# Tuning a helical minibinder against a YecA family protein

The target is a YecA family protein from Gammaproteobacteria: MIKDEKMPLDFDECCNQMLEFGYEVSPSELHGLLSGVVCTGLKIRPDSIITLVLKHVDAETCSERNSETILAMYAFIEREMFSSDSSYTLFLPYDELDLSQRIRCLAAWCQGFLVGFGTASGQRKISNFSPETEEALKDIVNIANLSDDFSTEDDEANEGAYAELVEYLKVAVLLMSSELLAAIKRDD

The starting binder has 63 residues, mostly in two helices: MKKPTIKERFKFSRDFFKLAERFAKGYEEYLKSSDPKLRKLAKEFKEFVRSFLRNILKKFLKK

This is the structural model for those sequences.
């Protein structure tokens, strides 16, 4: 039985590893970046994945340990996104972190997603998106631009809004991925 | 039921999103179904999911 159905590091471990090697990218932003690439269905080689990440974080080299983590994360995202037996989840801080910091990570996730998606769709030379995909991308842009002005007047409502934005993003990514994968198959 | 509690509202949304997630993963296969009713239903559900998600966004982002 094939296994290996979990993220290579938990969120805090990933934070520590990125900092240890001098990368100034949150794990959420990294996961978003890789999710954006996977979402397009682009066939991409491992060394090209590493190059894309290095360019995003403005670094010249990647330690062997970081390369292994990045590639494992990419493979896990692929499995979660395309496997009918897995649920796709965003890589975000634990619920114990205060809400404003979680929202910053969610925005960072969206920022990374847009870069990865844009780069990969450009390499695929995708010229047209469905109106639904264009709307989803606009929603992701809006979430990427969220600031700390999220109201603190009702903590339960704010927690609910955050949770529903996360669930919305999961569905939006999966619908875009399904449409883009269908387009590839029609070209076959 | 006059107004659902916060807990009840979260459970409903979570159950809906679980259904929507599973639907989104199978969407390509549903579109390729030999049953035209299933193909039509898949397209209608996709439109509904998109509309539902946008309404949630407006509600929680305050325009």
């Amino acid at each position: 039985m094939i296994k290996d159905e979990k993220m290579p590091l938990d969120f805090d471990e990933c934070c520590n590893q990125m900092l240890e090697f001098g990368y100034e990218v949150s794990p959420s932003e990294l996961h978003g970046l890789l999710s954006g690439v996977v979402c397009t269905g682009l066939k991409i080689r491992p060394d090209s994945i590493i190059t894309l990440v290095l360019k995003h974080v403005d670094a010249e080299t990647c330690s062997e340990r970081n390369s292994e983590t990045i590639l494992a994360m990419y493979a896990f995202i692929e499995r979660e996104m395309f496997s009918s037996d897995s649920s796709y989840t965003l890589f975000l801080p634990y619920d114990e972190l205060d809400l404003s910091q979680r929202i910053r990570c969610l925005a960072a996730w969206c920022q990374g997603f847009l870069v990865g998606f844009g780069t990969a769709s450009g390499q695929r030379k995708i010229s047209n998106f469905s109106p639904e995909t264009e709307e989803a991308l606009k929603d992701i842009v809006n979430i990427a631009n969220l600031s700390d002005d999220f109201s603190t007047e009702d903590d339960e409502a704010n927690e609910g809004a955050y949770a529903e934005l996360v669930e919305y993003l999961k569905v939006a990514v999966l619908l875009m991925s399904s449409e883009l994968l269908a387009a590839i198959k029609r070209d076959d | 039921m006059k107004k659902p509690t916060i807990k009840e509202r979260f459970k409903f949304s979570r159950d809906f999103f679980k259904l929507a997630e599973r639907f989104a993963k199978g969407y390509e296969e549903y579109l390729k179904s030999s049953d035209p009713k299933l193909r039509k239903l898949a397209k209608e559900f996709k439109e509904f999911v998109r509309s539902f998600l946008r309404n949630i966004l407006k509600k929680f982002l305050k325009k």

The site is largely helical. It mixes acidic target residues (E132, E135, D139, E164, E167, E179) with hydrophobic and aromatic ones (L165, Y168, V171, L174, L175), and includes a loop around S86. Below, positions up to 63 are the binder's, and higher ones are the target's.

All structures and binding outcomes here are computed, and none has been measured. Each mutant is built on and compared with the baseline, the best design so far. That is initially the starting binder, which the modelling cannot place reliably on the target.

## The binder's two helices

Does the E21D/A24S/E47K/R50H mutant hold the target more tightly?

Prediction: Seemingly not; its grip loosens. The changes shorten an acid, add a hydroxyl, reverse a charge and replace arginine with usually uncharged histidine. Neither design docks convincingly, so no contact explains the loss.

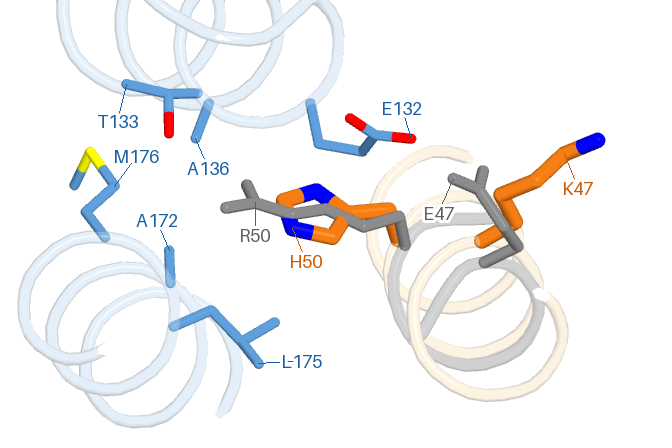
R50H and E47K with target E132, A136 and L175, showing old side chains in gray, new ones in orange and target residues in blue. In every panel, a dashed line is a polar contact in that particular model; the description keeps to bonds found in a majority of the models.

Does F10A/A20K strengthen binding?

Prediction: No, binding gets weaker. The first helix loses an aromatic ring and gains a long, charged side chain. Placement remains uncertain, leaving the cause open.

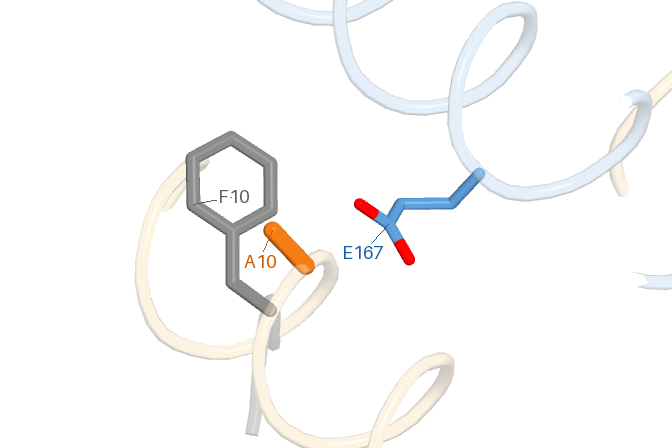
F10A with target E167, the two designs superimposed.

Is A24L/L53E a gain, a loss or neutral for binding?

Prediction: A loss. The first helix gains bulk, while the second trades a hydrophobic residue for an acid. An extra negative charge may suit this acidic site poorly, but there is no dependable pose to check.

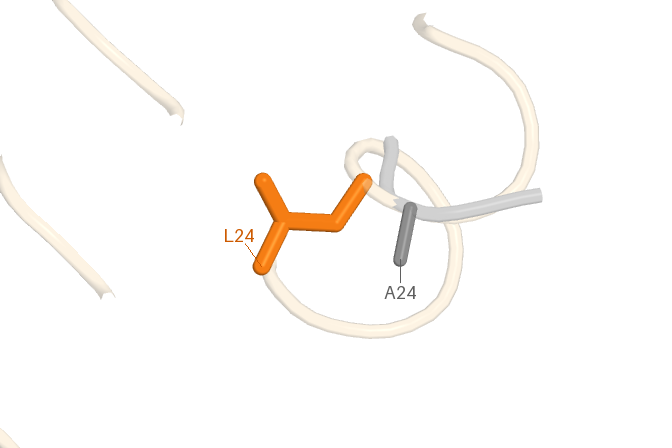
A24L in the superimposed designs, with no target residue close enough to draw.

Does the K46H/F60L mutant grip more firmly?

Prediction: Seemingly not; its grip stays similar. Removing a charge and a phenyl ring from the second helix leaves the binder unplaced, and the baseline stands.

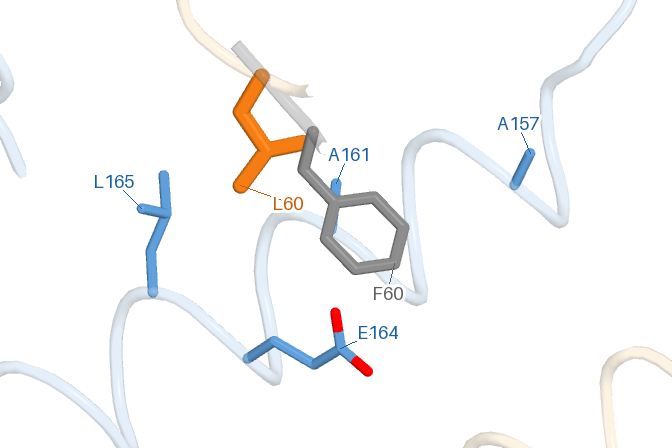
F60L with target A157, A161, E164 and L165.

## Around target Y168 and L174

Does V49L/L57M improve binding?

Prediction: Yes, it strengthens binding. A credible pose appears, with L49 grazing target V171 and L175, and M57 resting against D139, I143 and Y168. Leucine's extra reach and methionine's flexibility may help seat the second helix, though their effects cannot be separated. This mutant becomes the baseline.

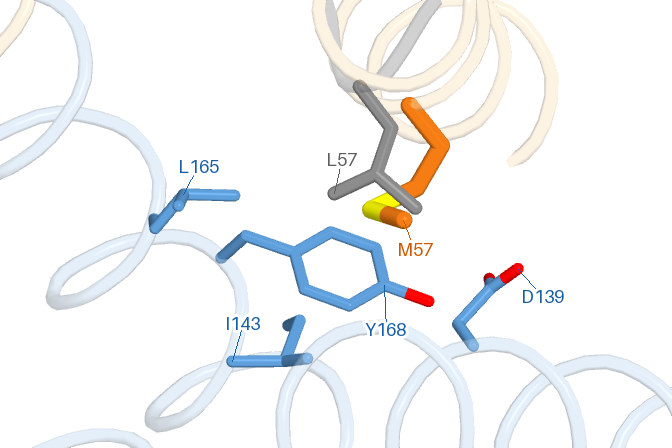
L57M with target D139, I143, L165 and Y168.

Is E21M/E28A a gain, a loss or neutral?

Prediction: A loss. In the baseline, E21 lies against target L174, and E28 against S178 and A182. With both first-helix acids replaced, the pose becomes unreliable. Either change, or the combination, could be responsible.

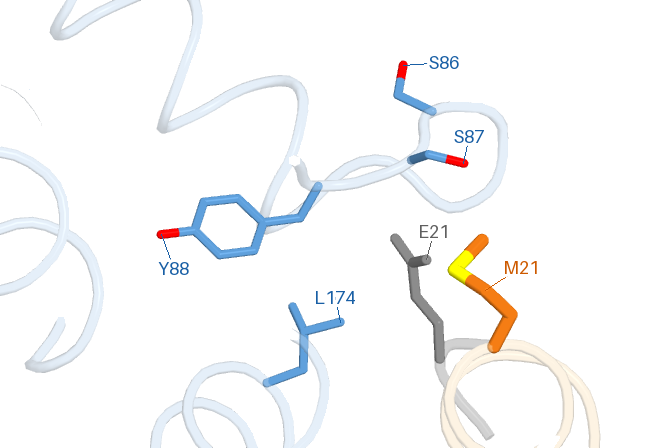
E21M overlaid on the baseline pose, with target S86, S87, Y88 and L174.

Does the L53V mutant hold on more tightly?

Prediction: Seemingly not; its grip loosens. L53 packs against target Y168, and with valine the binder no longer docks clearly. Valine is shorter and less favorable in helices, so hydrophobicity alone appears insufficient here.

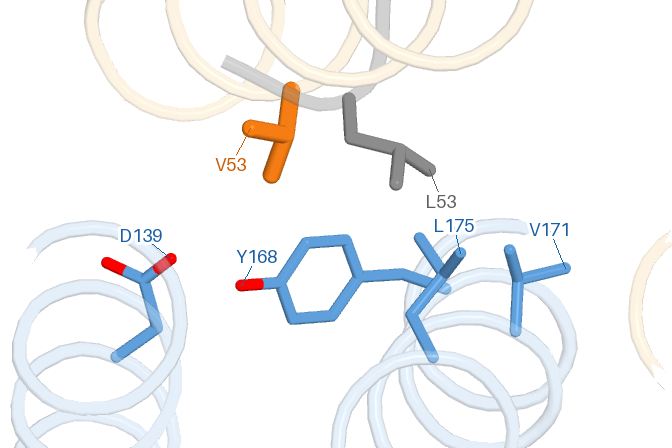
L53V overlaid on the baseline pose, with target D139, Y168, V171 and L175.

Does R14N/K25V/R54L/K63R strengthen binding?

Prediction: No, binding gets much weaker, and the pose is lost. In the baseline, K25 hydrogen-bonds to the backbone of target E80, S83 and S86 and packs against M81 and L174, while R54 forms salt bridges with E135 and D139. Valine and leucine side chains cannot make those polar links. R14 has no lasting contact and K63 only brushes A157 and N158, making positions 25 and 54 the likelier causes.

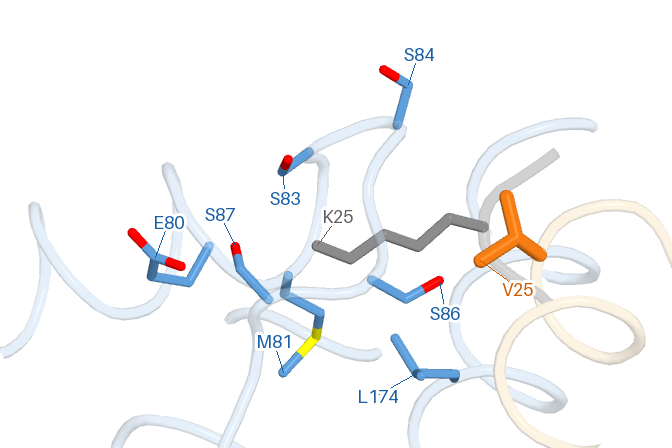
K25V with target E80, M81, S83, S86 and L174.

Where does F17L/L53R fall: gain, loss or neutral?

Prediction: A loss. F17 lies against target E167 and L53 against Y168, and the mutant has no trustworthy pose. Despite the acids nearby, arginine may fit this packing position poorly. All three replacements of L53 appear in weaker designs, though only valine is tested alone.

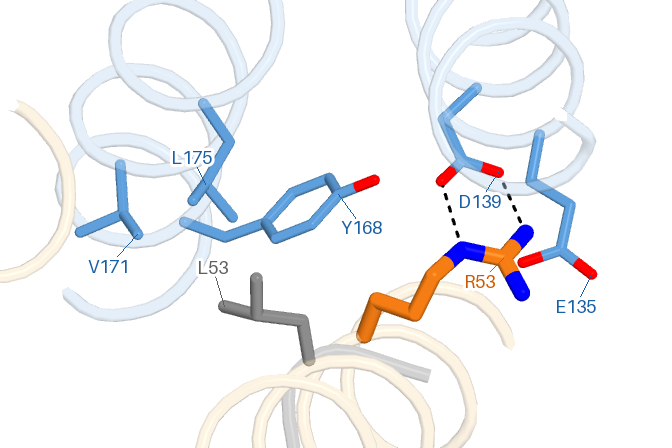
L53R with target E135, D139, Y168 and V171.

## Target E132, E164 and the S86 loop

Does the G26N/L31K/F52W/F60L mutant hold the target more tightly?

Prediction: Seemingly yes. L31 and F52 have no steady contacts in the baseline. Now K31 forms a salt bridge with target E132, and W52 hydrogen-bonds to E164 while packing against E167, Y168 and V171. Tryptophan offers both a broad ring and an NH donor, a plausible match for this mixed surface.

Position 60 trades packing on L146, F150 and L165 for contact with A161 and a backbone hydrogen bond to S151. N26, like the glycine before it, makes no steady contact. Elsewhere, Y27 gains a hydrogen bond to E132, while K25 loses its links to E80 and M81 and gains a backbone bond to S178. No single change can take the credit, and all four enter the baseline.

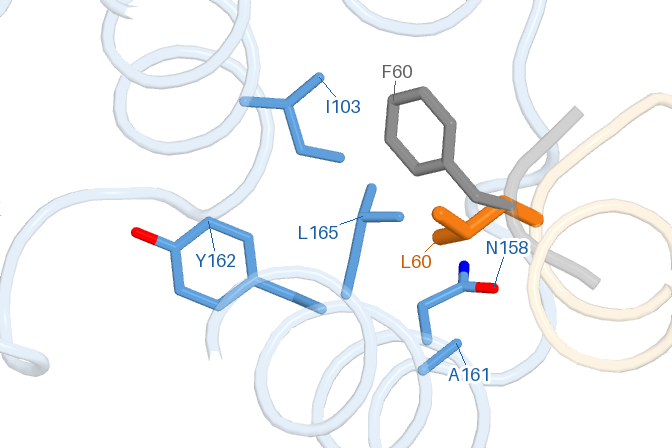
F60L in the superimposed designs, with target N158, A161, Y162 and L165.

Does R22E make binding stronger?

Prediction: No, binding stays about the same. Arginine and glutamate both just skim target S86, suggesting that charge matters little at this peripheral position. I6 loses its contact with E156, and the baseline keeps R22.

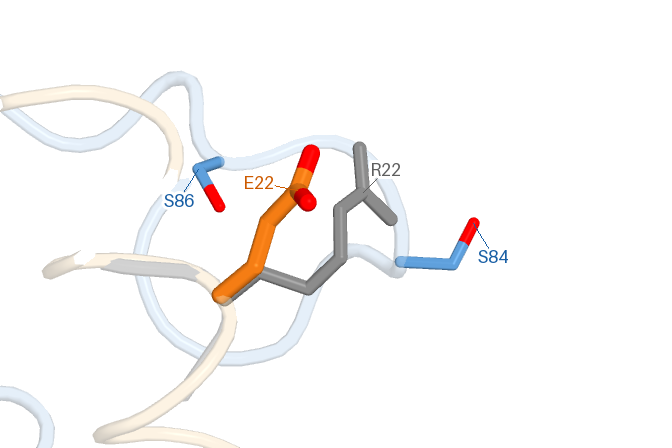
R22E with target S84 and S86.

Is F17Q/Y27K a gain, a loss or neutral?

Prediction: A large loss. In the baseline, F17 packs against target E167, while Y27 hydrogen-bonds to E132 and packs against it and L175. Without these rings, the binder has no clear placement. Their flat surfaces may matter more than any attraction lysine offers to E132.

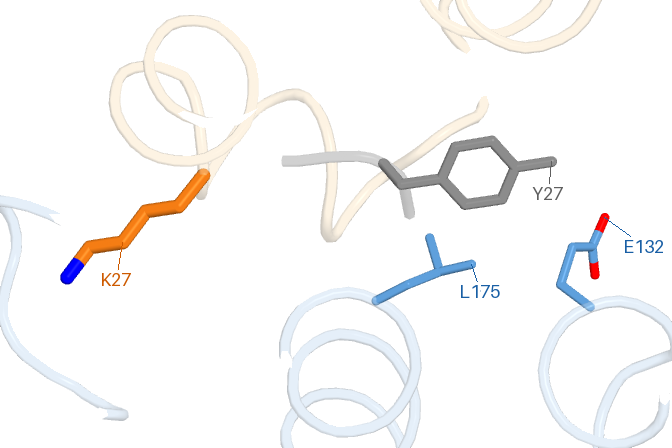
Y27K overlaid on the baseline pose, with target E132 and L175.

## Near target E179 and A161

Does the E28A mutant grip more tightly?

Prediction: Seemingly yes, and by a wide margin. In this baseline, E28 sits against target E179, putting two negative charges together. Alanine likely relieves that repulsion, packing against S178 and E179 while its backbone hydrogen-bonds to S178. Y27 also gains a backbone bond to S178, and K25 bonds to the backbone of E80 and S86, although E21 loses a salt bridge with K170.

This mutant becomes the baseline. The earlier loss with E21M/E28A may therefore reflect E21M, or that baseline's different contacts at position 28.

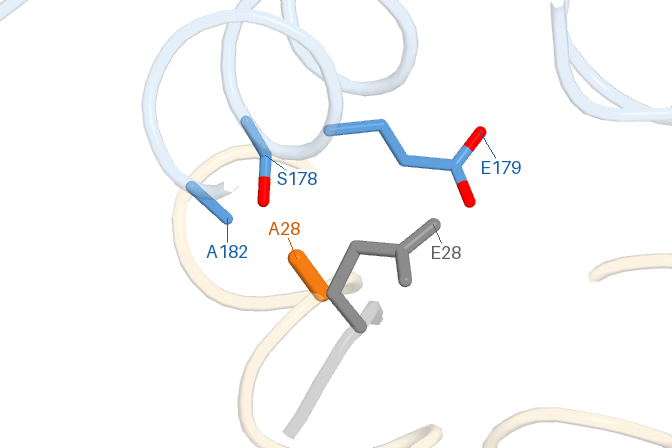
E28A with target S178, E179 and A182.

Does I56S strengthen binding?

Prediction: No, binding gets weaker. I56 packs against target A161, E164 and L165. Serine retains only L165 as a packing partner and hydrogen-bonds to E164, while W52 shifts its own bond to the backbone of E164. The new polar contact apparently cannot repay the lost hydrophobic bulk, even with M57 picking up N142 and L165.

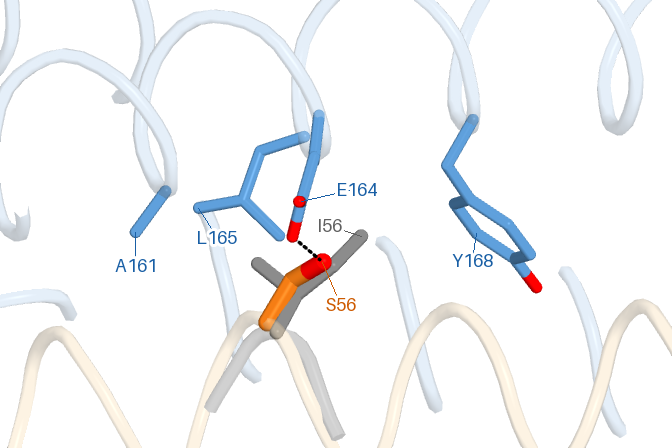
I56S with target A161, E164, L165 and Y168.

Is F10Y/K31I a gain, a loss or neutral for binding?

Prediction: A large loss. The ring at position 10 moves from target A163 to G160. K31 forms salt bridges with both E132 and E179 in the baseline, whereas isoleucine makes no steady contact. Losing those bridges is the likelier explanation, but tyrosine may contribute.

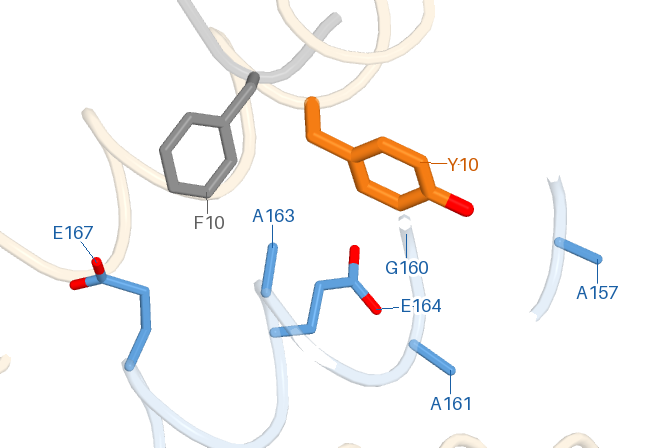
F10Y with target G160, A163, E164 and E167.

## What the target wants

The best design carries G26N/E28A/L31K/V49L/F52W/L57M/F60L. It has a confidently modelled interface and is predicted to bind far better than the start: MKKPTIKERFKFSRDFFKLAERFAKNYAEYKKSSDPKLRKLAKEFKEFLRSWLRNIMKKLLKK

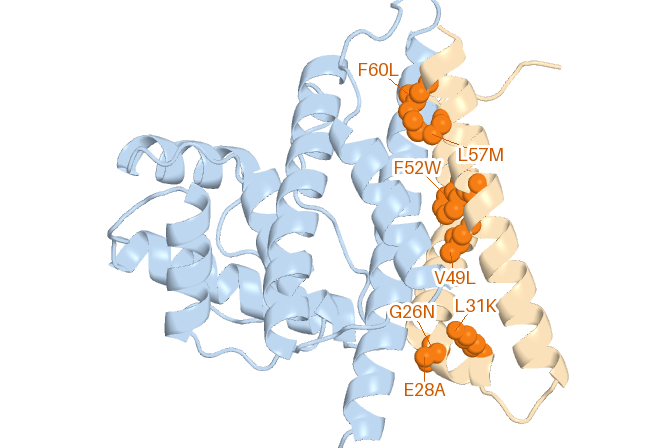
The final complex, with the target in pale blue, the binder in pale orange and side chains that differ from the start as orange spheres.

On the second helix, the predictions favor a hydrophobic face: L49, W52 and L53 around target Y168, I56 against A161 and L165, M57 on L146, and L60 on F150. On the first, they favor small A28 beside S178 and E179, aromatic F17 and Y27, and K25 reaching the target backbone near S86. A24 nestles against V171, L174 and L175.

Positive charges appear useful where they meet target acids, notably K31 with E132 and E179. The final model also pairs R9 with E156, R50 with E135 and K59 with E164.

The predictions argue against an acid at 28, valine at 53 and serine at 56, each supported by a single change. Evidence from combined changes also cautions against charges at 53, losing the rings at 17 and 27, and hydrophobic replacements for K25 or K31.